# Redesigning a minibinder for ribosomal protein L30

The target is 50S ribosomal protein L30 from a Candidatus Woesearchaeota archaeon.

Target sequence: MIAAVLVRGLIGTRAGTRDTLMMLRLRKKHACVILQDNATNRGMLKKSKDFIAYGPVDQSTVDELKKNRKQVNEKPLVFSMAPPRGGYERKGIKKTHAQGGVLGFRKEMNTLLKKMM

Starting binder: GKERLLEEYKELLNSPDEDDRGYAVVRIMMFIERYKGKVSEEDRKAFKEAYDKADENASSEEVVKLALKILENYGDEVAEFLAQ

A model of the two together, with the target as the first chain:
Amino acid sequence: MIAAVLVRGLIGTRAGTRDTLMMLRLRKKHACVILQDNATNRGMLKKSKDFIAYGPVDQSTVDELKKNRKQVNEKPLVFSMAPPRGGYERKGIKKTHAQGGVLGFRKEMNTLLKKMM
Amino acid sequence: GKERLLEEYKELLNSPDEDDRGYAVVRIMMFIERYKGKVSEEDRKAFKEAYDKADENASSEEVVKLALKILENYGDEVAEFLAQ
Repeated sequence: MIAAVLVRGLIGTRAGTRDTLMMLRLRKKHACVILQDNATNRGMLKKSKDFIAYGPVDQSTVDELKKNRKQVNEKPLVFSMAPPRGGYERKGIKKTHAQGGVLGFRKEMNTLLKKMM
Repeated sequence: GKERLLEEYKELLNSPDEDDRGYAVVRIMMFIERYKGKVSEEDRKAFKEAYDKADENASSEEVVKLALKILENYGDEVAEFLAQ
């Protein structure tokens, strides 16, 4: 399973990227979607990498989300998250995770999501 | 141009990276939904059925073949959509 969180607002976003985020059901800042790990979903996530934090998520974290957060869509599962406690990574929402920021792929999403519950 | 956009998506559909193929397939699905009256019902239904099956595991060879046929048969309309 992959989780993706919309961490930037959509104002001024190109039409193709916006269409892709809408297909992912990522409509508002801090929406979190839970996806099957397949080529169409990975392709959409990679294309949207400048607007999202995404990566593998385990079932126990998804179960916590169902318990603690408002679900706004069922198929795929989408949750409305709070801003992360302690903030995002130090370099913020405009830098990739590899650069010390929040954007793009990370090896696991469980840690970030637990901060946003 | 239109011709270059179509070439780019043909390359994505033929890419060894399944994620490139998956993205291109999603974009063709978006085209079909937006241009319903311009794609034959037979082509739309065939593509949608293959798309739904491929979504379970990974991009299937079948849905990629159908996406390539959409590019060939509806190239002008697809290029107009992709240029937006």

All structures and outcomes here are computed predictions, with no experimental confirmation.

## V26R

Judge the V26R variant: does predicted binding drop? Yes, sharply. Val26, on the binder's second helix, rests against the target's Thr40 and Met44. With arginine, the binder cannot be placed with confidence, probably because the long, charged side chain has no room there. The starting design remains the incumbent, the best so far.

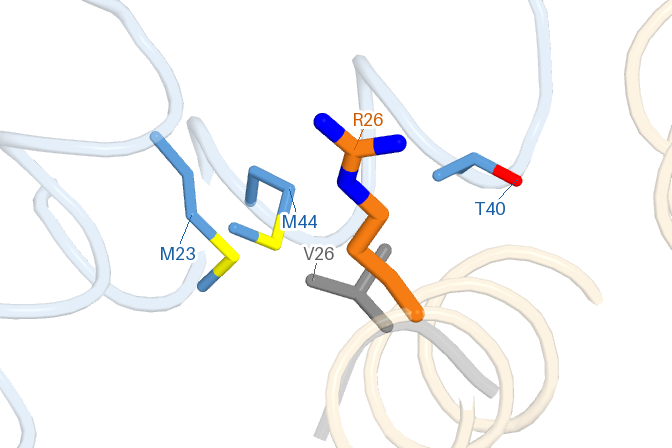
V26R beside target Met23, Thr40 and Met44, with the old side chain gray, the new one orange and target residues blue. These views use one predicted model apiece and draw its polar contacts as dashes; some don't hold up in repeat predictions, and the text doesn't count them.

## S60Q

What happens to binding when the binder carries S60Q? It probably improves. Ser60, on the binder's fourth helix, has no consistent target contact, while glutamine just brushes the target's Ala39. The longer reach may help, though so faint a contact hardly explains the gain. S60Q is carried forward.

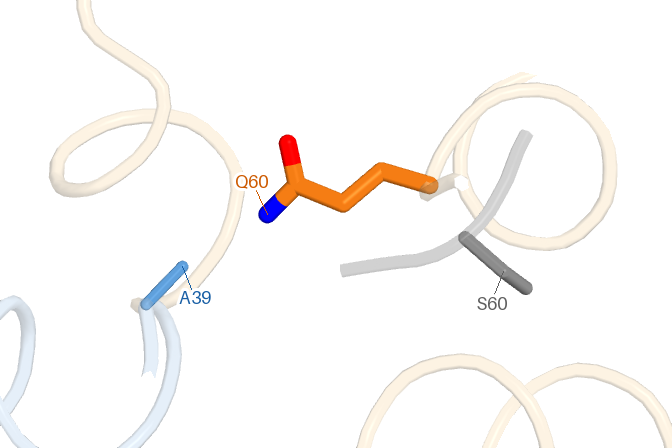
S60Q beside target Ala39.

## Y23S

Would you expect Y23S to weaken or strengthen the binder's grip? It greatly weakens the predicted grip. The binder's Tyr23, on helix 2, lies against target Gly43 and Lys47. Glycine leaves a shallow spot on a helix that a ring can cover, and serine is presumably too small to do so. No reliable arrangement emerges, and tyrosine stays.

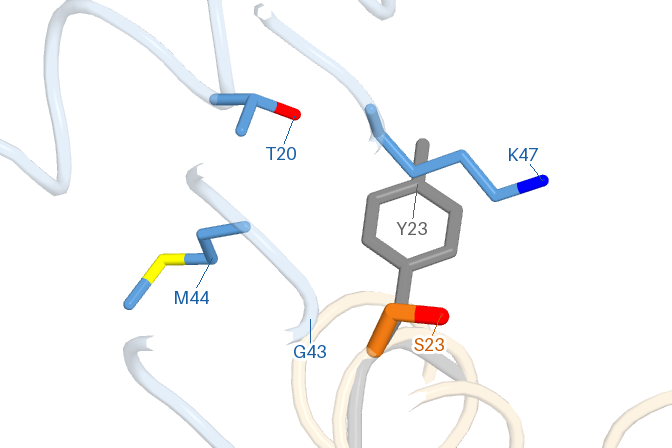
Y23S laid onto the earlier pose, with target Thr20, Gly43, Met44 and Lys47.

## E18I

Is the interaction likely to be reinforced by E18I? No, it is likely to be badly undermined. Glu18, on binder helix 2, sits against target Ala39 and forms a salt bridge with target Arg42. Isoleucine cannot pair with that charge, which may be why the binder's placement becomes uncertain. Glutamate is retained.

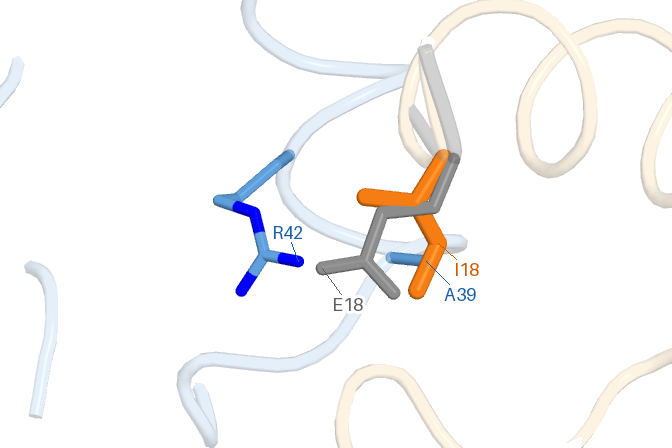
E18I laid onto the earlier pose, with target Ala39 and Arg42.

## Q60K

Judge the Q60K variant: does modelled binding drop? Yes, steeply. The binder's Gln60 grazes target Ala39, whereas lysine meets target Ile11 in a different binding pose. A positive charge may be unwelcome near a site that includes target Arg42, though the contacts do not establish this. The incumbent keeps glutamine.

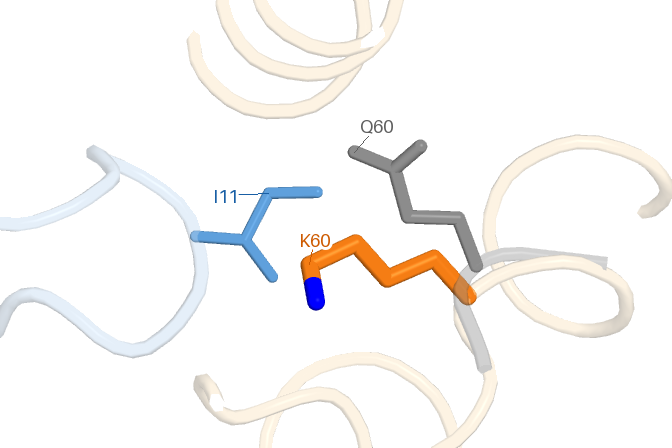
Q60K beside target Ile11, with the old binder laid onto the new pose.

## Q84W

What happens to binding with Q84W? It probably deteriorates. Gln84, the binder's last residue, lightly touches target Ala15 and Gly16, while tryptophan only skims Ala15. The large ring seems to find nowhere to bury itself, but such marginal contacts leave the cause unclear. The replacement is dropped.

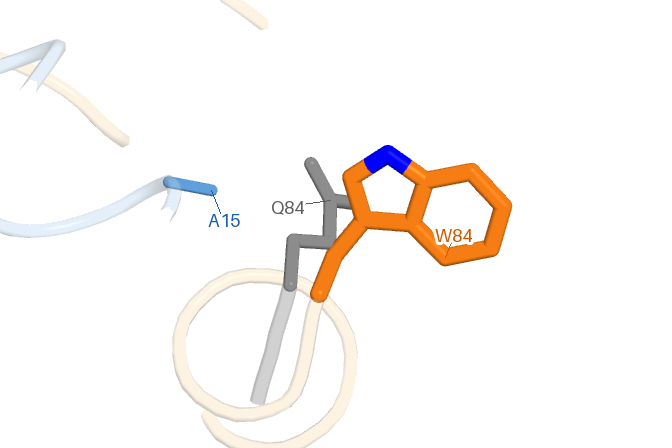
Q84W beside target Ala15.

## V26A

Does V26A weaken or strengthen the predicted grip? It strengthens it. In the incumbent, Val26 contacts target Met23, Thr40 and Met44, and alanine keeps only Met44. Yet binder Met29 and Tyr51 now reach target Met23, and binder Met30 reaches target Thr20, although binder Asp55 loses its hydrogen bond to target Thr40. A smaller side chain apparently lets its neighbors settle closer. V26A joins S60Q in the incumbent.

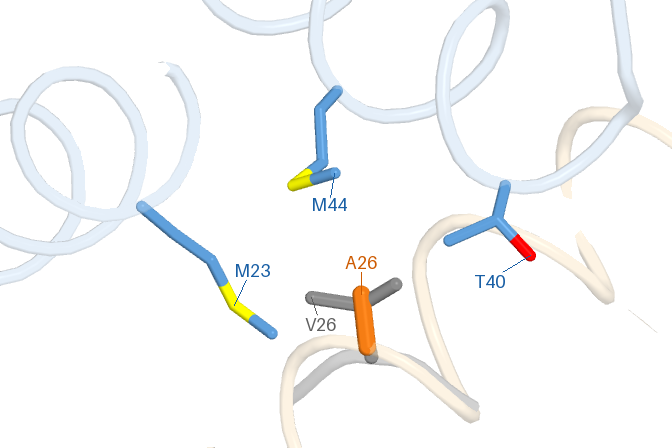
V26A with target Met23, Thr40 and Met44.

## D55N

Is D55N likely to reinforce the interaction? Yes, it likely does. Asp55, on binder helix 3, hydrogen-bonds with target Asn38. Asparagine keeps the backbone bond there, adds another to target Gln36, and both bonds to and leans on target Thr40, while binder Tyr51 leaves target Met23. An amide can donate as well as accept hydrogen bonds, which may suit this polar patch. The incumbent becomes S60Q/V26A/D55N.

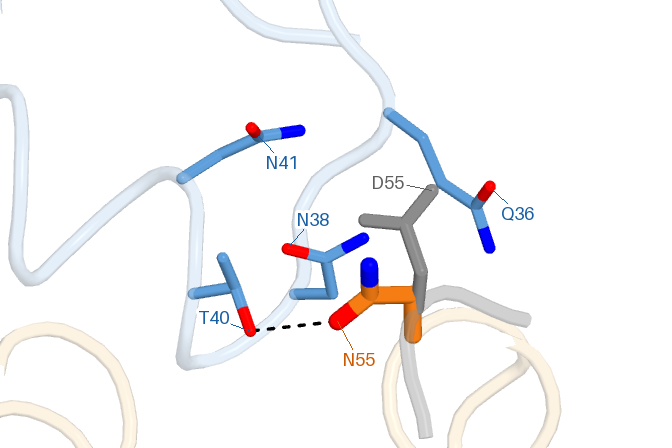
D55N with target Gln36, Asn38, Thr40 and Asn41.

## G22Y

Judge the G22Y variant: does predicted binding drop? Yes, by a wide margin. Gly22, on binder helix 2, only grazes target Ala39 and Thr40, but light contact need not mean spare room. Tyrosine yields no dependable pose, plausibly because its ring holds the helices apart. Glycine stays.

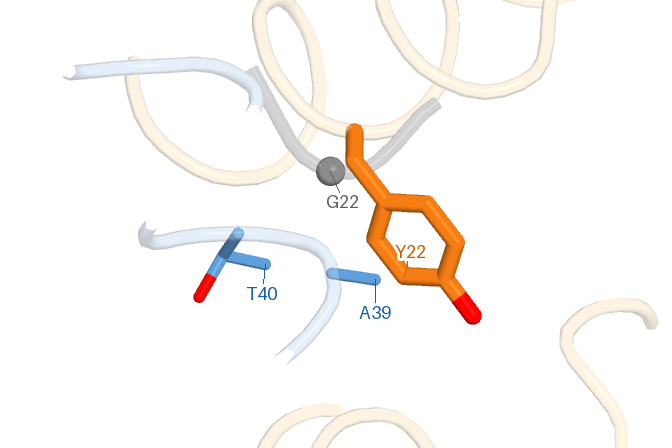
G22Y facing target Ala39 and Thr40.

## A58G

What happens to binding when the binder carries A58G? It probably stays level. Neither residue at this binder loop position keeps hold of the target, so the methyl group seems dispensable. Binder Tyr51 regains target Met23 without evident benefit, and the incumbent stands.

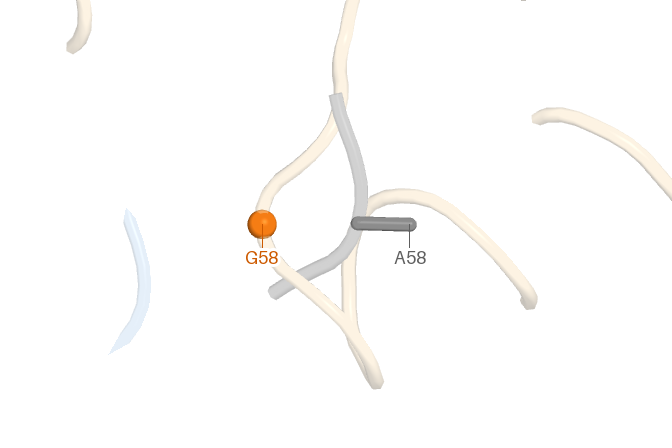
A58G, with no target residue close enough to draw.

## G22L

Would you expect G22L to weaken or strengthen the grip? It severely weakens the modelled grip. Where the binder's glycine skims target Ala39 and Thr40, leucine leaves the complex without a trustworthy arrangement. Since aliphatic and aromatic side chains fare alike, bulk is the probable problem. The variant is set aside.

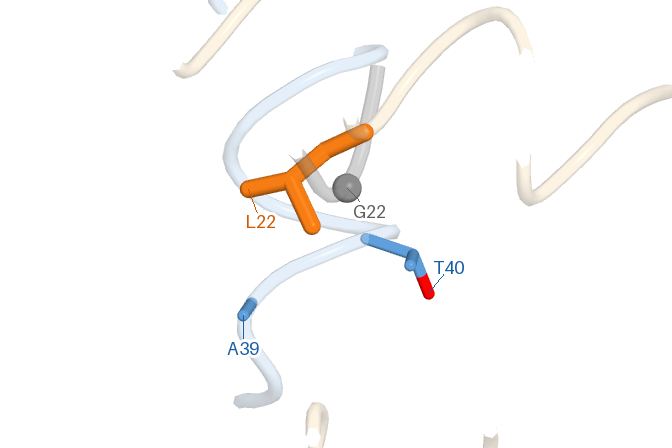
G22L facing target Ala39 and Thr40.

## Y23I

Is the interaction likely to be reinforced by Y23I? No, it is likely to be greatly undermined. The incumbent's Tyr23 spans target Gly43, Met44 and Lys47. Isoleucine covers only Gly43, and binder Met29 loses target Met23. Hydrophobicity alone seems a poor substitute for the ring's reach and flat shape, so tyrosine remains.

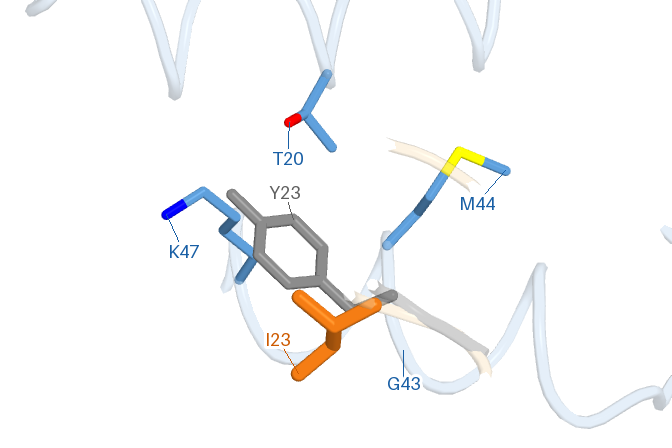
Y23I with target Thr20, Gly43, Met44 and Lys47.

## K10R

Judge the K10R variant: does computed binding drop? No, it holds steady. On binder helix 1, neither lysine nor arginine makes lasting contact with the target, and the charge is conserved. The incumbent keeps lysine.

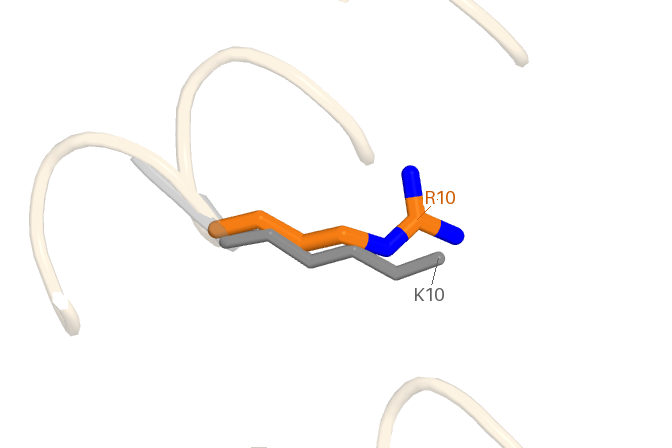
K10R, with no target residue near enough to show.

## Y51F

What becomes of binding with Y51F? It probably stays level. Tyr51, on binder helix 3, rests on target Thr40. Phenylalanine preserves that contact and adds target Met23, suggesting that the hydroxyl contributes little. Without a clear gain, the replacement is not adopted.

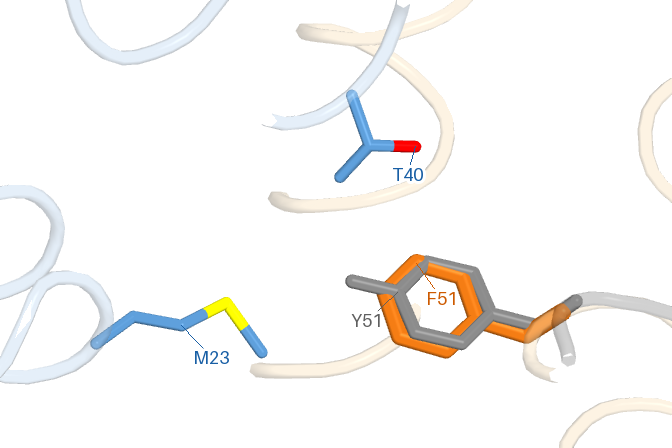
Y51F with target Met23 and Thr40.

## G37D

Does G37D weaken or strengthen the grip? Neither, the predicted grip is essentially unchanged. This binder loop position has no stable target contact before or after. Unlike the binder's Gly22, it appears to have room for a side chain. The incumbent stands.

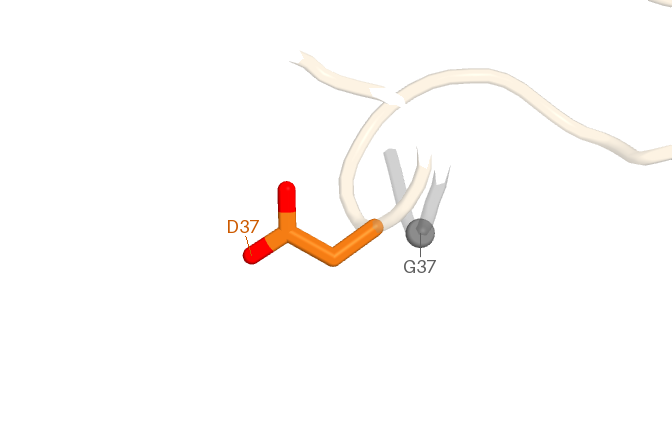
G37D, with no target residue close enough to appear.

## E56I

Is E56I likely to reinforce the interaction? No, it likely leaves it as is. Glu56, on binder helix 3, brushes target Gln36, and isoleucine does not. Binder Asn55 also loses its backbone bond to target Gln36 and its packing against target Thr40, so those particular contacts may matter little. Glutamate stays.

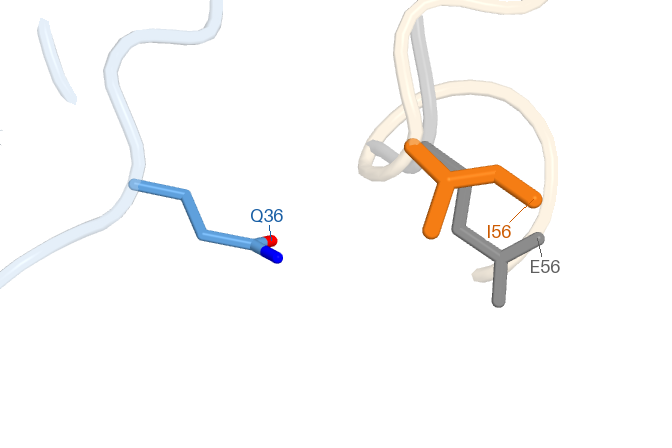
E56I beside target Gln36.

## N57T

Judge the N57T variant: does predicted binding drop? No, it holds about level. The binder's loop residue Asn57 skims target Gln36, Asp37 and Asn38. Threonine gives up these glancing contacts, apparently at little cost, and the incumbent is unchanged.

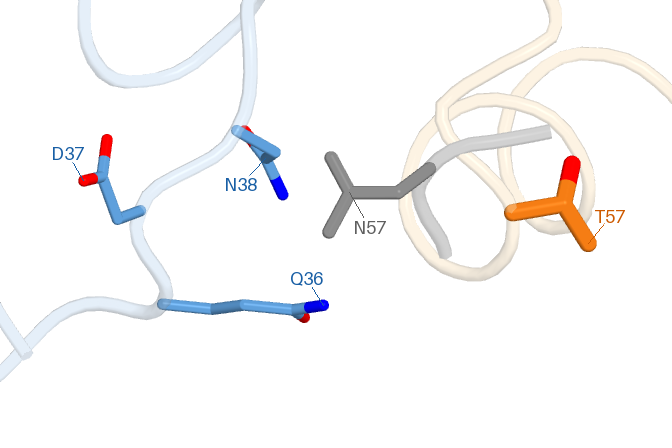
N57T with target Gln36, Asp37 and Asn38.

## A26S

What happens to binding when the binder carries A26S? It probably stays level. Serine sits against target Met44 just as alanine does, and binder Tyr51 picks up target Met23. Taken with valine and arginine, this suggests that small size matters more here than hydrophobicity. Alanine is retained.

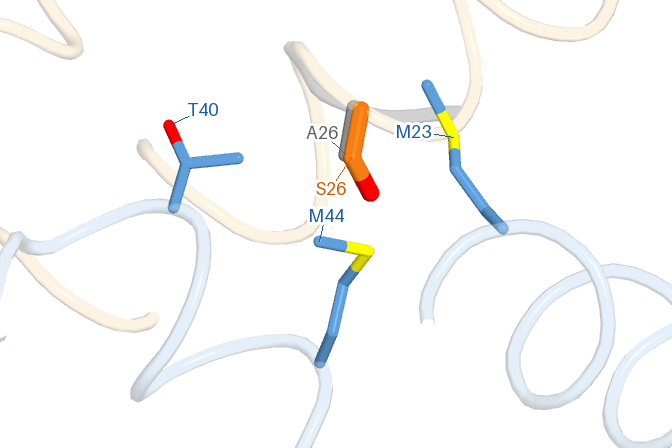
A26S with target Met23, Thr40 and Met44.

## E56K

Would you expect E56K to weaken or strengthen the grip? Neither, the modelled grip is much the same. Lysine loses the faint contact of binder Glu56 with target Gln36. A position that accepts both isoleucine and a reversed charge is probably peripheral. The replacement is not kept.

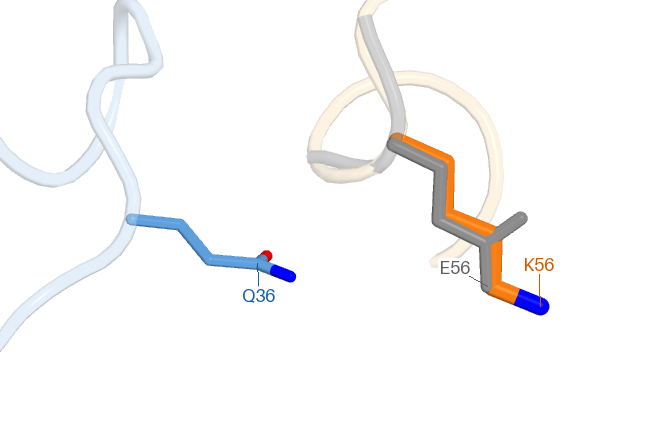
E56K beside target Gln36.

## The overall best design

The best design carries S60Q/V26A/D55N. It is predicted to bind far better than the start, with a confidently modelled interface.

Final sequence: GKERLLEEYKELLNSPDEDDRGYAVARIMMFIERYKGKVSEEDRKAFKEAYDKANENASQEEVVKLALKILENYGDEVAEFLAQ

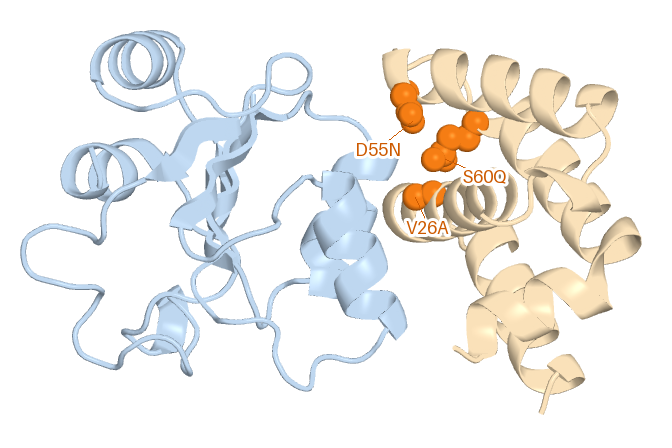
The final complex, with the target pale blue, the binder pale orange and the side chains changed from the start as orange spheres.

## What this target wants from a binder

The predictions favor a binder whose second helix lies close against the target helix running from Ala39 to Lys47. On the binder, that means glycine at 22, a small residue such as alanine or serine at 26, and tyrosine's broad ring at 23.

Around this center, binder Glu18 pairs with target Arg42, and binder Asp19 with target Arg42 and Lys46. Binder Arg27 and Arg34 pair with the target's own Asp19, while binder Met29 and Met30 cover target Met23. Of these binder residues only Glu18 is tested by replacement, so the case for the others rests on modelled contacts. Toward the edge, the predictions favor asparagine at binder position 55, bonding with target Asn38 and Thr40, and glutamine at 60. Either tyrosine or phenylalanine serves at 51.

The predictions disfavor bulk at binder positions 22 and 26, loss of the ring at 23, isoleucine in place of the acid at 18, lysine at 60 and tryptophan at 84. The replacements tried at 10, 37, 56, 57 and 58 make little predicted difference.